Designing an Antibody Fv Against the RecR Toprim Domain

A protein surface that mixes nonpolar side chains with carboxylates poses a double problem: a binder has to displace water from the former without stranding the latter away from solvent or a polar partner. The largely helical site studied here, on the Toprim domain of recombination protein RecR from Halorhodospira halophila, was a surface of this kind.

Target sequence: TLLCVVESSADVFALEQATDFQGLYFVLGGALSPLDGIGPEELGLDRLQQRLEAGEVEEIILATNPTIEGEATAHYVQSLAAERGVRTTRIAHGVP

Starting Fv: VH: QITLKESGPTLVKPTQTLTLTCTFSGFSLSTSDAIASWIRQPPGKALEWLASISSNDVNGYNPSLKSRLTVTKDTSKNQVVLTMTNMDPVDTATYYCARMGFFDPRYWGQGTLVTVSS VL: DIQMTQSPSSLSTSVGDRVTITCRASQDIGFLLAWYQQKPGKAPKLLIYDTTKLHSGVASRFSGSGSGTDFTFTISSLQPEDVATYFCQQGWVLPLTFGQGTKLEIK

Co-folded model of the target and the binder:
Amino acid sequence: TLLCVVESSADVFALEQATDFQGLYFVLGGALSPLDGIGPEELGLDRLQQRLEAGEVEEIILATNPTIEGEATAHYVQSLAAERGVRTTRIAHGVP
Amino acid sequence: QITLKESGPTLVKPTQTLTLTCTFSGFSLSTSDAIASWIRQPPGKALEWLASISSNDVNGYNPSLKSRLTVTKDTSKNQVVLTMTNMDPVDTATYYCARMGFFDPRYWGQGTLVTVSS
Amino acid sequence: DIQMTQSPSSLSTSVGDRVTITCRASQDIGFLLAWYQQKPGKAPKLLIYDTTKLHSGVASRFSGSGSGTDFTFTISSLQPEDVATYFCQQGWVLPLTFGQGTKLEIK
Repeated sequence: TLLCVVESSADVFALEQATDFQGLYFVLGGALSPLDGIGPEELGLDRLQQRLEAGEVEEIILATNPTIEGEATAHYVQSLAAERGVRTTRIAHGVP
Repeated sequence: QITLKESGPTLVKPTQTLTLTCTFSGFSLSTSDAIASWIRQPPGKALEWLASISSNDVNGYNPSLKSRLTVTKDTSKNQVVLTMTNMDPVDTATYYCARMGFFDPRYWGQGTLVTVSS
Repeated sequence: DIQMTQSPSSLSTSVGDRVTITCRASQDIGFLLAWYQQKPGKAPKLLIYDTTKLHSGVASRFSGSGSGTDFTFTISSLQPEDVATYFCQQGWVLPLTFGQGTKLEIK
């Protein structure tokens, strides 16, 4: 199935109103911060890993913001998915 | 090709303030994913991360040294500057600047040895 | 702070041999572990990031594995130019921390 990773619930609302996306969302509640010490544990990325290990996810859409934090988060999730054979697609976030 | 070059004094006296500049070539500090870091290595000892600064001007500092460190950048000169106050002989080390790949120093400068002695 | 403990502290072996160096983190660091090579008088050179990924231009004889707290760096067939000190580094939490190093020599 198709999973869209976003930083906040507001991002889900924005994407739902702007697109016909039919997949599921994973809401992080923030982003990794290489400089502020917000790490994978604090974002529940272990739960995302468990979902990927279950084998139900075929593709992840990385919809984090185009910021240092958003790109670091996308990098981390991409590495997590690659270890499990899950495809990733990075999209520009920021629905006008 | 990305290159980094550290510049600044090689000898400082105890209590003085050290200022080091890192000049980048081959990439711009204004890119959205740019993180620059300072790392030092005392002779014969492990590397110690000091500070990082991002394109968004978010700074990270080693908590054990935070009160003595300031990192700034000047994107028009493509430079990052480290300031370290109240130098002591134990701060003698080779100081490196690096460009990060988010979680790992990836491209390193050649380093500059800073000796702190009377 | 996360402590990174390497073993062995030094290693002497022959050209063509398989070399294994281990790194243990004091806490779970997921896969955010890098390996560096440092020759005397030179800056560290990144070899492997995210536990297993070769950095651009790094020879395929270098590899990494592991997860969580236990990680392994391997040189499949030692070459003369591999004489160096090797360090691991965790990127999980600040401050970034490095192992003390493993000095690799050729008999």

All structures were computed, and every binding outcome was a prediction drawn from a modelled interface rather than a measurement. Binder residues are marked heavy or light and numbered sequentially along each chain, not by an antibody convention. Each design was made from the best one so far, termed the incumbent.

1. Heavy F102→W enlarged an aromatic residue in CDR-H3. Its original contacts were unknown, because the starting Fv could not be placed reliably on the target. The mutation was judged a loss for predicted binding. The variant also lacked a dependable pose, so no contact explained the result.

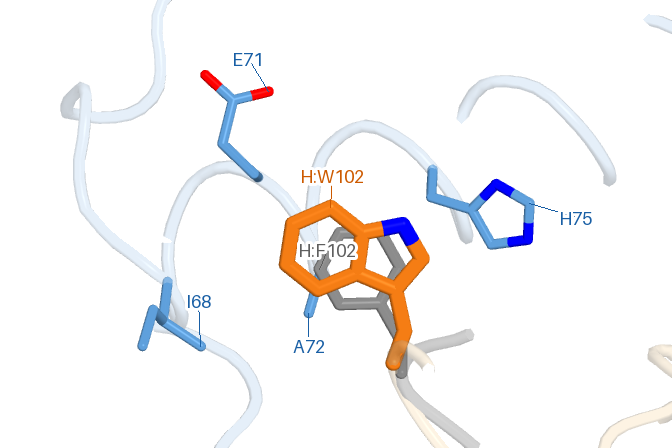
Heavy F102→W is shown with the old side chain in gray, the new one in orange and target I68, E71, A72 and H75 in blue. Only one of the repeated predictions is pictured each time, with dashes for its possible hydrogen bonds; a bond that most other predictions lack is treated as absent in the text.

2. Heavy V58→L, light F31→L and light K53→Y altered CDR-H2, CDR-L1 and CDR-L2, at positions with no assignable contacts. With these mutations, the modelled association seemed to deteriorate. The placement remained uncertain, and the loss could not be traced to any one change.

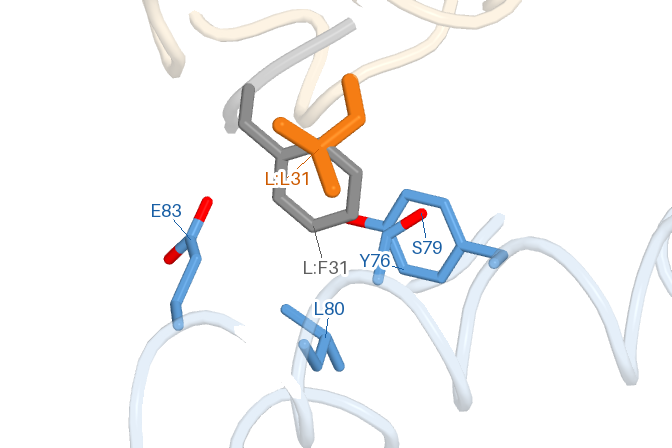
Light F31→L is shown with target Y76, S79, L80 and E83.

3. Heavy A34→I and F102→W were combined with light F31→T and the framework mutation light Y49→D, again without known starting contacts. The prediction pointed to a probable loss in affinity. No reliable pose emerged to explain it, and the starting Fv remained the incumbent.

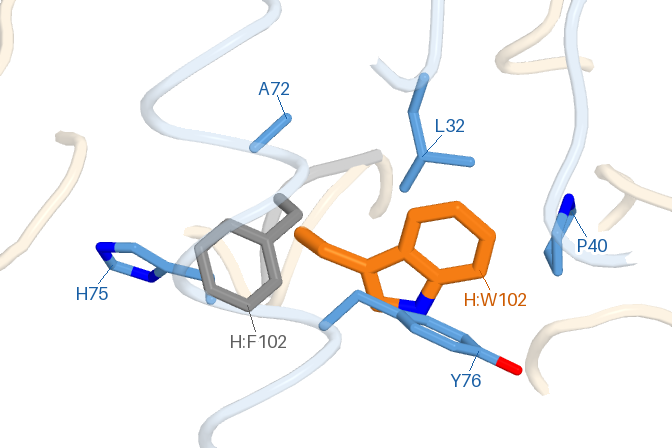
Heavy F102→W is shown with target L32, P40, A72, H75 and Y76, the old binder laid onto the new pose.

4. Heavy G60→A added a methyl group at a CDR-H2 position whose contacts were undefined. Carrying it, the binder formed a stronger predicted interaction than the incumbent, and the mutation was kept. The complex now had a credible pose, in which heavy A60 rested against target L35. The methyl probably supplied a small hydrophobic seat for the leucine, and replacing glycine may also have steadied the backbone.

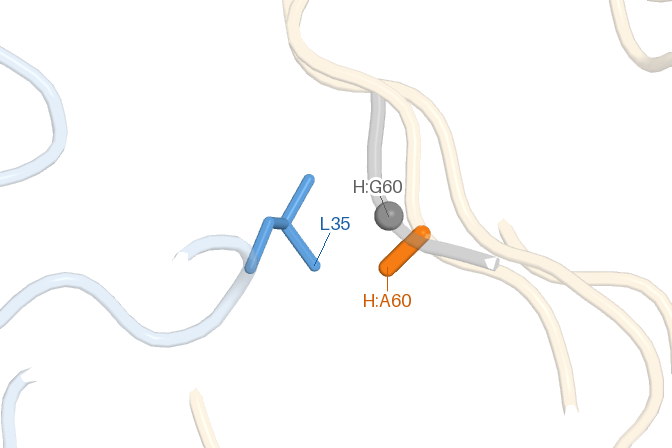
Heavy G60→A is shown with target L35.

5. Light W92→Y changed a CDR-L3 residue that lay against target P40 and E41. Relative to the incumbent, it made the Fv a far poorer predicted binder. The pose became uncertain, suggesting that in this background the broad indole provided packing that the smaller phenol could not replace.

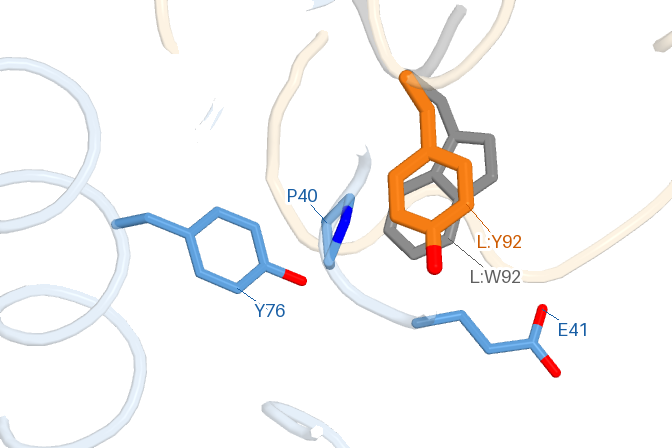
Light W92→Y is shown with target P40, E41 and Y76.

6. Heavy S54→D and V58→K placed opposite charges in CDR-H2, where the serine had grazed target L35 and I68 and the valine had packed against L35. Predicted binding surpassed that of the incumbent, and both mutations were carried forward. Heavy K58 lay along target L35 and D36 and formed salt bridges with D36 and E69. Heavy D54 pressed against target L35 and I68, though close to the like charge of E69, while heavy I35 lost its contact with target L35. Lysine plausibly suited this spot because its methylenes could cover the leucine while its amine reached the carboxylates.

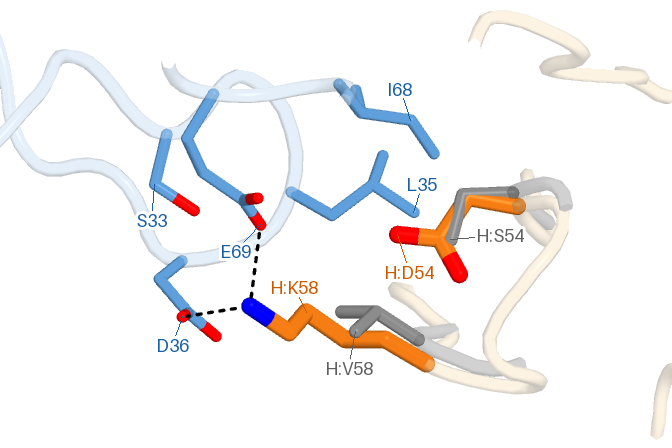
Heavy V58→K and S54→D are shown with target S33, L35, D36, I68 and E69.

7. Heavy I35→R, heavy F103→W and light L96→Y all added bulk. The isoleucine had contacted target P34 and I68, the phenylalanine target P34 and H75, and the leucine nothing consistently. The set was judged a large loss for predicted binding. No trustworthy pose remained; crowding near target P34 was a possible cause, but the three effects could not be separated.

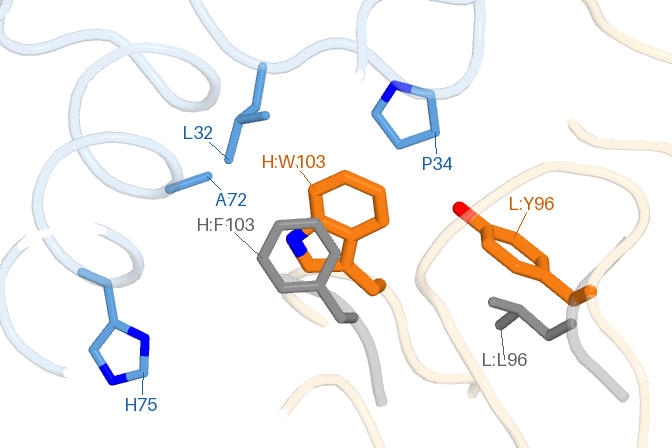
Heavy F103→W and light L96→Y are shown with target L32, P34, A72 and H75.

8. Heavy I35→L accompanied the reversions heavy D54→S and K58→V. The outgoing residues had together covered target P34, L35, D36 and I68, with the lysine bridging to D36 and E69. With these mutations, the modelled association seemed to deteriorate sharply. Heavy L35 met target P34 and L35, heavy V58 met target L35, and heavy S54 and F102 met target I68, while light Y49 left target H75. Nonpolar packing thus persisted, making the missing salt bridges a likely, though unisolated, cause.

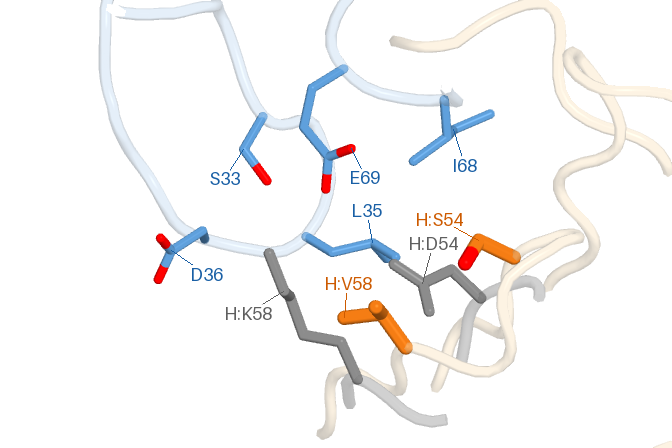
Heavy K58→V and D54→S are shown with target S33, L35, D36, I68 and E69.

9. Heavy S32→N, F102→H and R106→N were introduced together. The serine had brushed target P66, T67 and I68, the phenylalanine had packed against target E71, A72 and H75, and the arginine had just reached H75. The prediction indicated a large loss in affinity. The Fv could no longer be placed reliably, perhaps because the smaller, more polar histidine covered the target helix poorly, although the other mutations may have contributed.

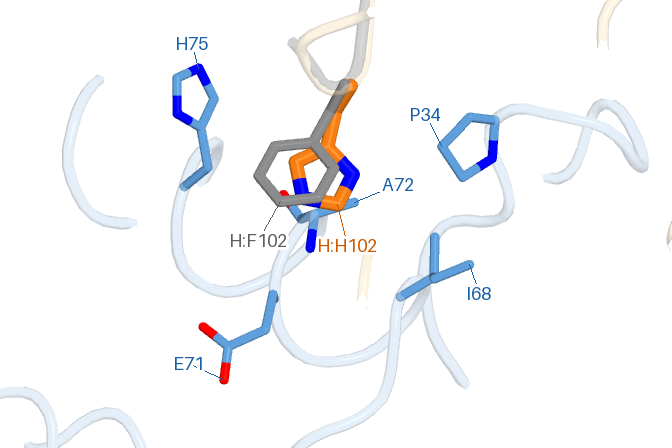
Heavy F102→H is shown with target P34, I68, E71, A72 and H75, the variant laid onto the earlier design's pose.

10. Heavy I35→R was made alone, replacing the CDR-H1 side chain that sat against target P34 and I68. Carrying it, the binder formed a far weaker predicted interaction than the incumbent. The Fv adopted a different pose, with the arginine against target L35. A long, charged side chain apparently could not take over the isoleucine's close nonpolar packing in the incumbent's arrangement.

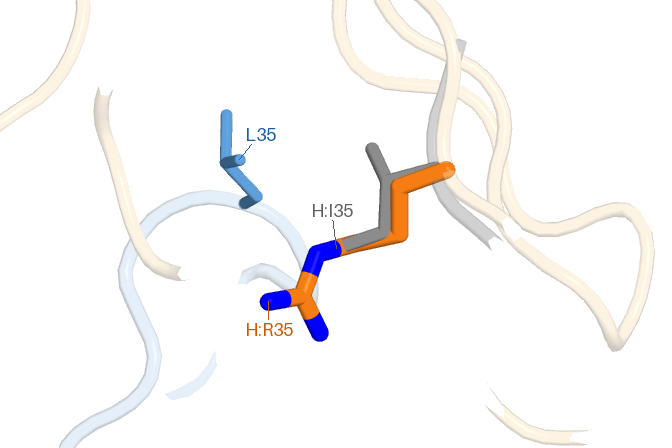
Heavy I35→R is shown with target L35, the old binder laid onto the new pose.

11. Heavy N56→L, heavy N59→L and light F31→W added nonpolar surface. The asparagines had skimmed target I68 and L35, respectively, and the phenylalanine had nestled among target Y76, S79 and L80. These mutations made the Fv a much poorer predicted binder than the incumbent. The pose became unreliable. Tryptophan may have been too large for that helical patch, but the leucines could equally have been responsible.

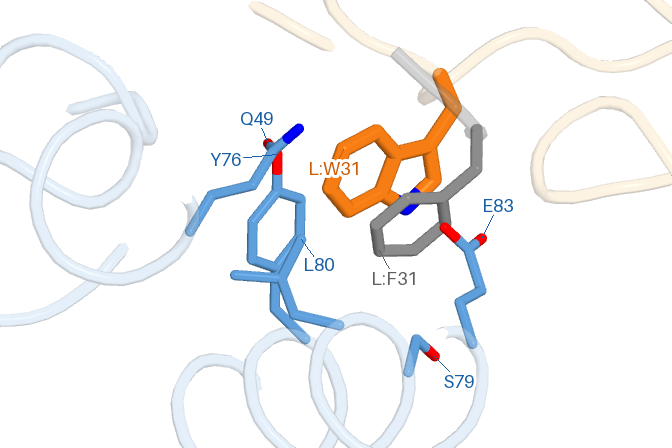
Light F31→W is shown with target Q49, Y76, S79, L80 and E83.

12. Heavy K58→V reverted only the lysine, which had touched target L35 and paired with D36 and E69. Predicted binding trailed far behind that of the incumbent. No credible pose survived, although valine had supported one alongside heavy S54. The lysine therefore probably both supplied salt bridges and offset the charge of heavy D54 near target E69.

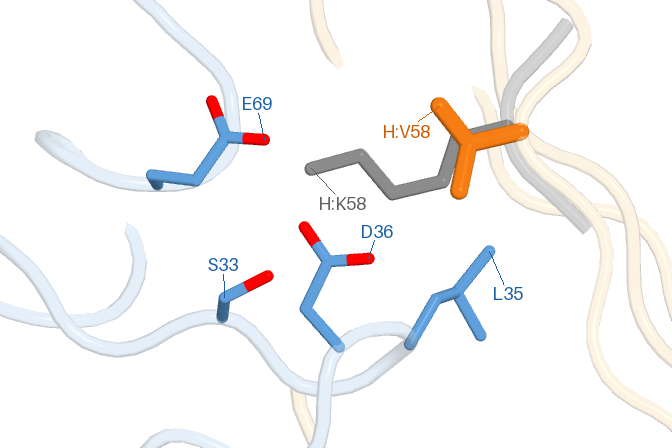
Heavy K58→V is shown with target S33, L35, D36 and E69.

13. Heavy R106→H was combined with light W92→Y and V93→R. The arginine had grazed target H75, the tryptophan had covered target P40 and E41, and the valine had no persistent partner. The set was judged a gain for predicted binding, and all three were retained. In a shifted pose, light R93 formed salt bridges with target E41 and E42, light Y92 lay on target P40, and heavy H106 made no steady contact. Heavy D33 replaced heavy D54 against target I68, heavy F102 exchanged target E71 for L32 and P34, and heavy I35 left target P34. Since light W92→Y alone had been unfavorable earlier, the new charge pairs were a plausible, unproven source of the gain.

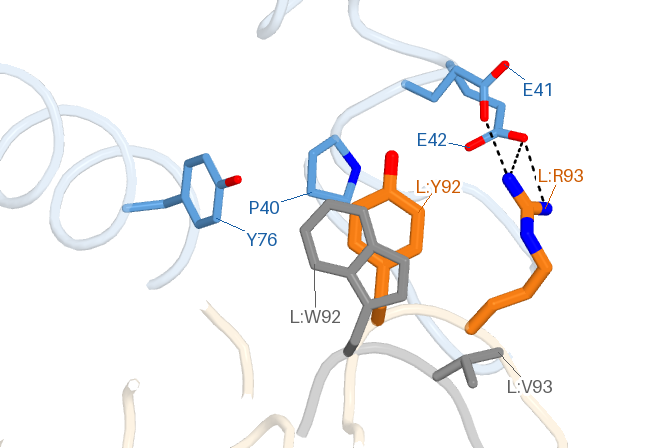
Light W92→Y and V93→R are shown with target P40, E41, E42 and Y76.

14. Heavy T31→D, S32→A and I35→R were joined by light G30→S. Only the serine and isoleucine had reached the target, the former brushing I68 and the latter packing against it. With these mutations, the modelled association seemed to improve, and this design became the incumbent. Light S30 made a hydrogen bond to target Y76, heavy A32 and R35 only grazed target I68, and heavy D31 had no stable partner. The new hydroxyl may have provided the benefit, while arginine was perhaps tolerated because heavy position 35 no longer abutted target P34.

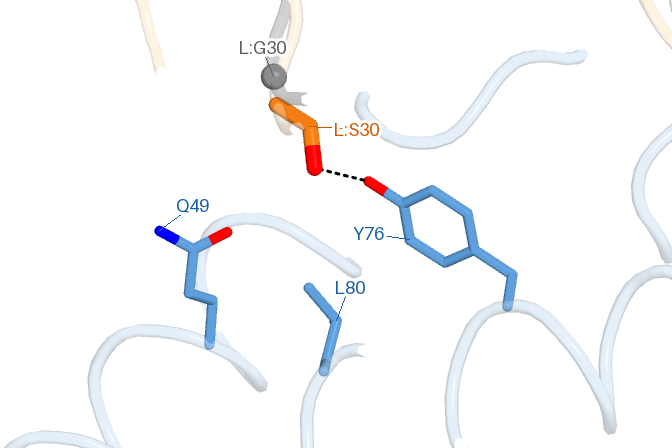
Light G30→S is shown with target Q49, Y76 and L80.

15. Heavy F103→E substituted a carboxylate for the CDR-H3 ring lying on target P34. The calculation indicated a large drop in affinity. The pose was no longer well defined. Proline rings pack well against aromatic faces, whereas glutamate offered no such face and was probably costly to desolvate.

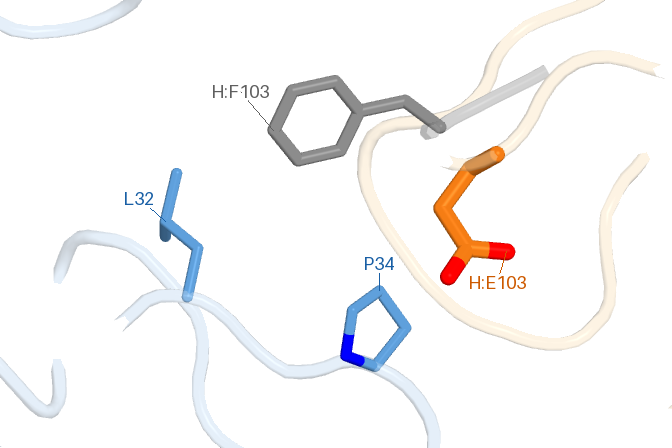
Heavy F103→E is shown with target L32 and P34.

16. Heavy N59→K and light T51→A changed, respectively, a residue that skimmed target L35 and one with no lasting contact. Carrying them, the binder formed a predicted interaction that roughly matched that of the incumbent, which stayed in place. The lysine likewise only skimmed target L35 and the alanine found no partner, suggesting that both positions were peripheral.

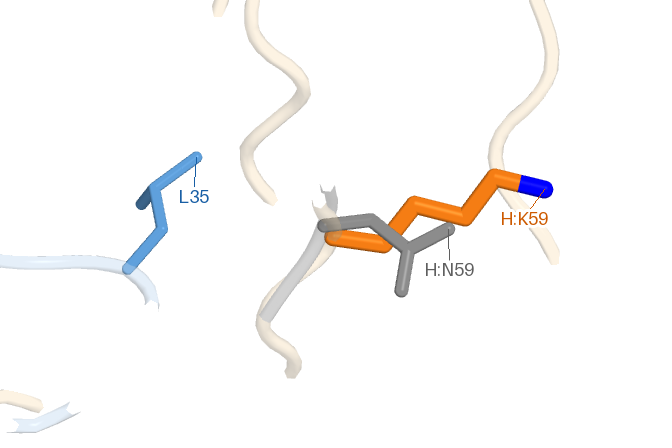
Heavy N59→K is shown with target L35.

17. Heavy D33→N and N59→Y were combined with light F31→M and L32→R. The aspartate had rested on target I68 and the asparagine had brushed target L35; both light residues had packed against target Y76, with the phenylalanine extending to S79 and L80. The mutations made the Fv a far poorer predicted binder than the incumbent. No dependable pose was found. Disruption of the nonpolar cover over target Y76 was a reasonable explanation, though no mutation was tested alone.

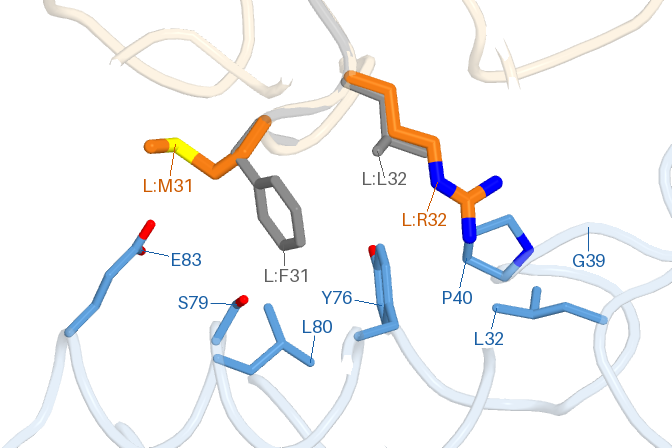
Light L32→R and F31→M are shown with target residues including P40, Y76, S79 and L80, the variant laid onto the earlier design's pose.

18. Heavy F103→Y added a hydroxyl to the ring that contacted target P34. Predicted binding fell far short of the incumbent's. The pose shifted, leaving the tyrosine only grazing target L35. Heavy R35 gained packing against target L35 and a salt bridge to D36, but heavy D54 approached that same carboxylate, heavy D54 and K58 left target L35, and heavy D33 left target I68. Taken with the glutamate result, this suggested that the position accommodated polar oxygen poorly.

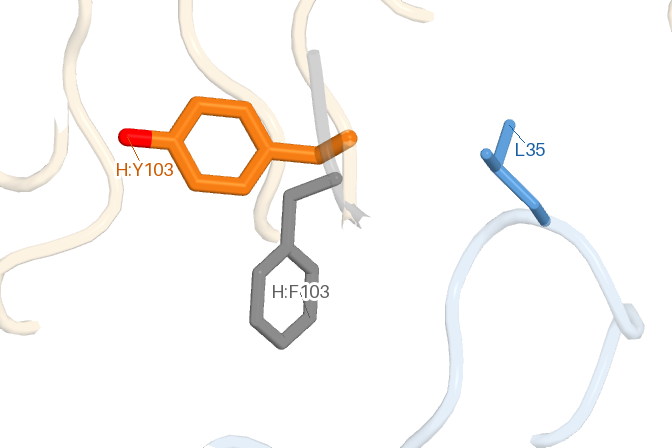
Heavy F103→Y is shown with target L35, the old binder laid onto the new pose.

Design 14 was the best overall, with a confidently modelled interface and far better predicted binding than the starting Fv. It carried heavy T31→D, S32→A, I35→R, S54→D, V58→K, G60→A and R106→H, together with light G30→S, W92→Y and V93→R.

Final Fv: VH: QITLKESGPTLVKPTQTLTLTCTFSGFSLSDADARASWIRQPPGKALEWLASIDSNDKNAYNPSLKSRLTVTKDTSKNQVVLTMTNMDPVDTATYYCARMGFFDPHYWGQGTLVTVSS VL: DIQMTQSPSSLSTSVGDRVTITCRASQDISFLLAWYQQKPGKAPKLLIYDTTKLHSGVASRFSGSGSGTDFTFTISSLQPEDVATYFCQQGYRLPLTFGQGTKLEIK

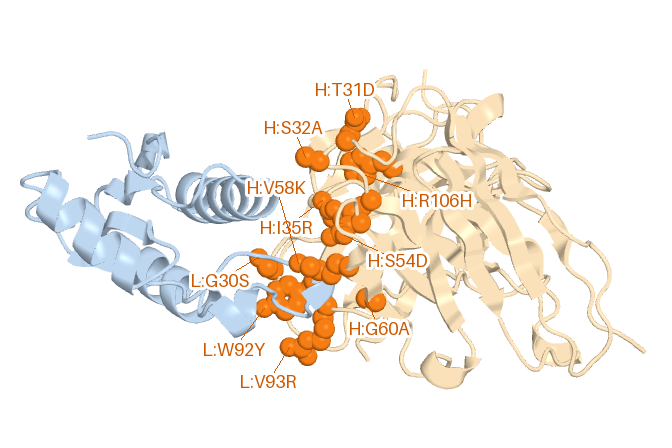
The whole final complex is shown with the target in pale blue, the binder in pale orange and the side chains that differ from the start as orange spheres.

The predictions favored nonpolar packing flanked by positive charges. Target L35 was best surrounded by heavy S52, D54, K58 and A60 and light L94, with alanine preferred to glycine at heavy 60. Phenylalanine was favored at heavy 103, against target P34, and at heavy 102, across target L32, P34, I68, E69 and A72, while heavy D33 added packing on target I68. Target Y76 was matched by hydrophobic light F31 and L32 and a hydrogen bond from light S30, and target P40 by an aromatic ring at light 92. Long cationic side chains suited the acids, heavy K58 pairing with target D36 and light R93 with target E41. Single mutations supported heavy A60, K58 and F103 most directly, whereas light S30 and R93 arrived only in combinations.

The predictions disfavored polar groups at heavy 103, an acid at heavy 54 without the lysine at heavy 58, and every design that replaced heavy F102 or light F31. Arginine at heavy 35 and tyrosine at light 92 depended on context: each was strongly disfavored alone and accepted only in a later background alongside other mutations.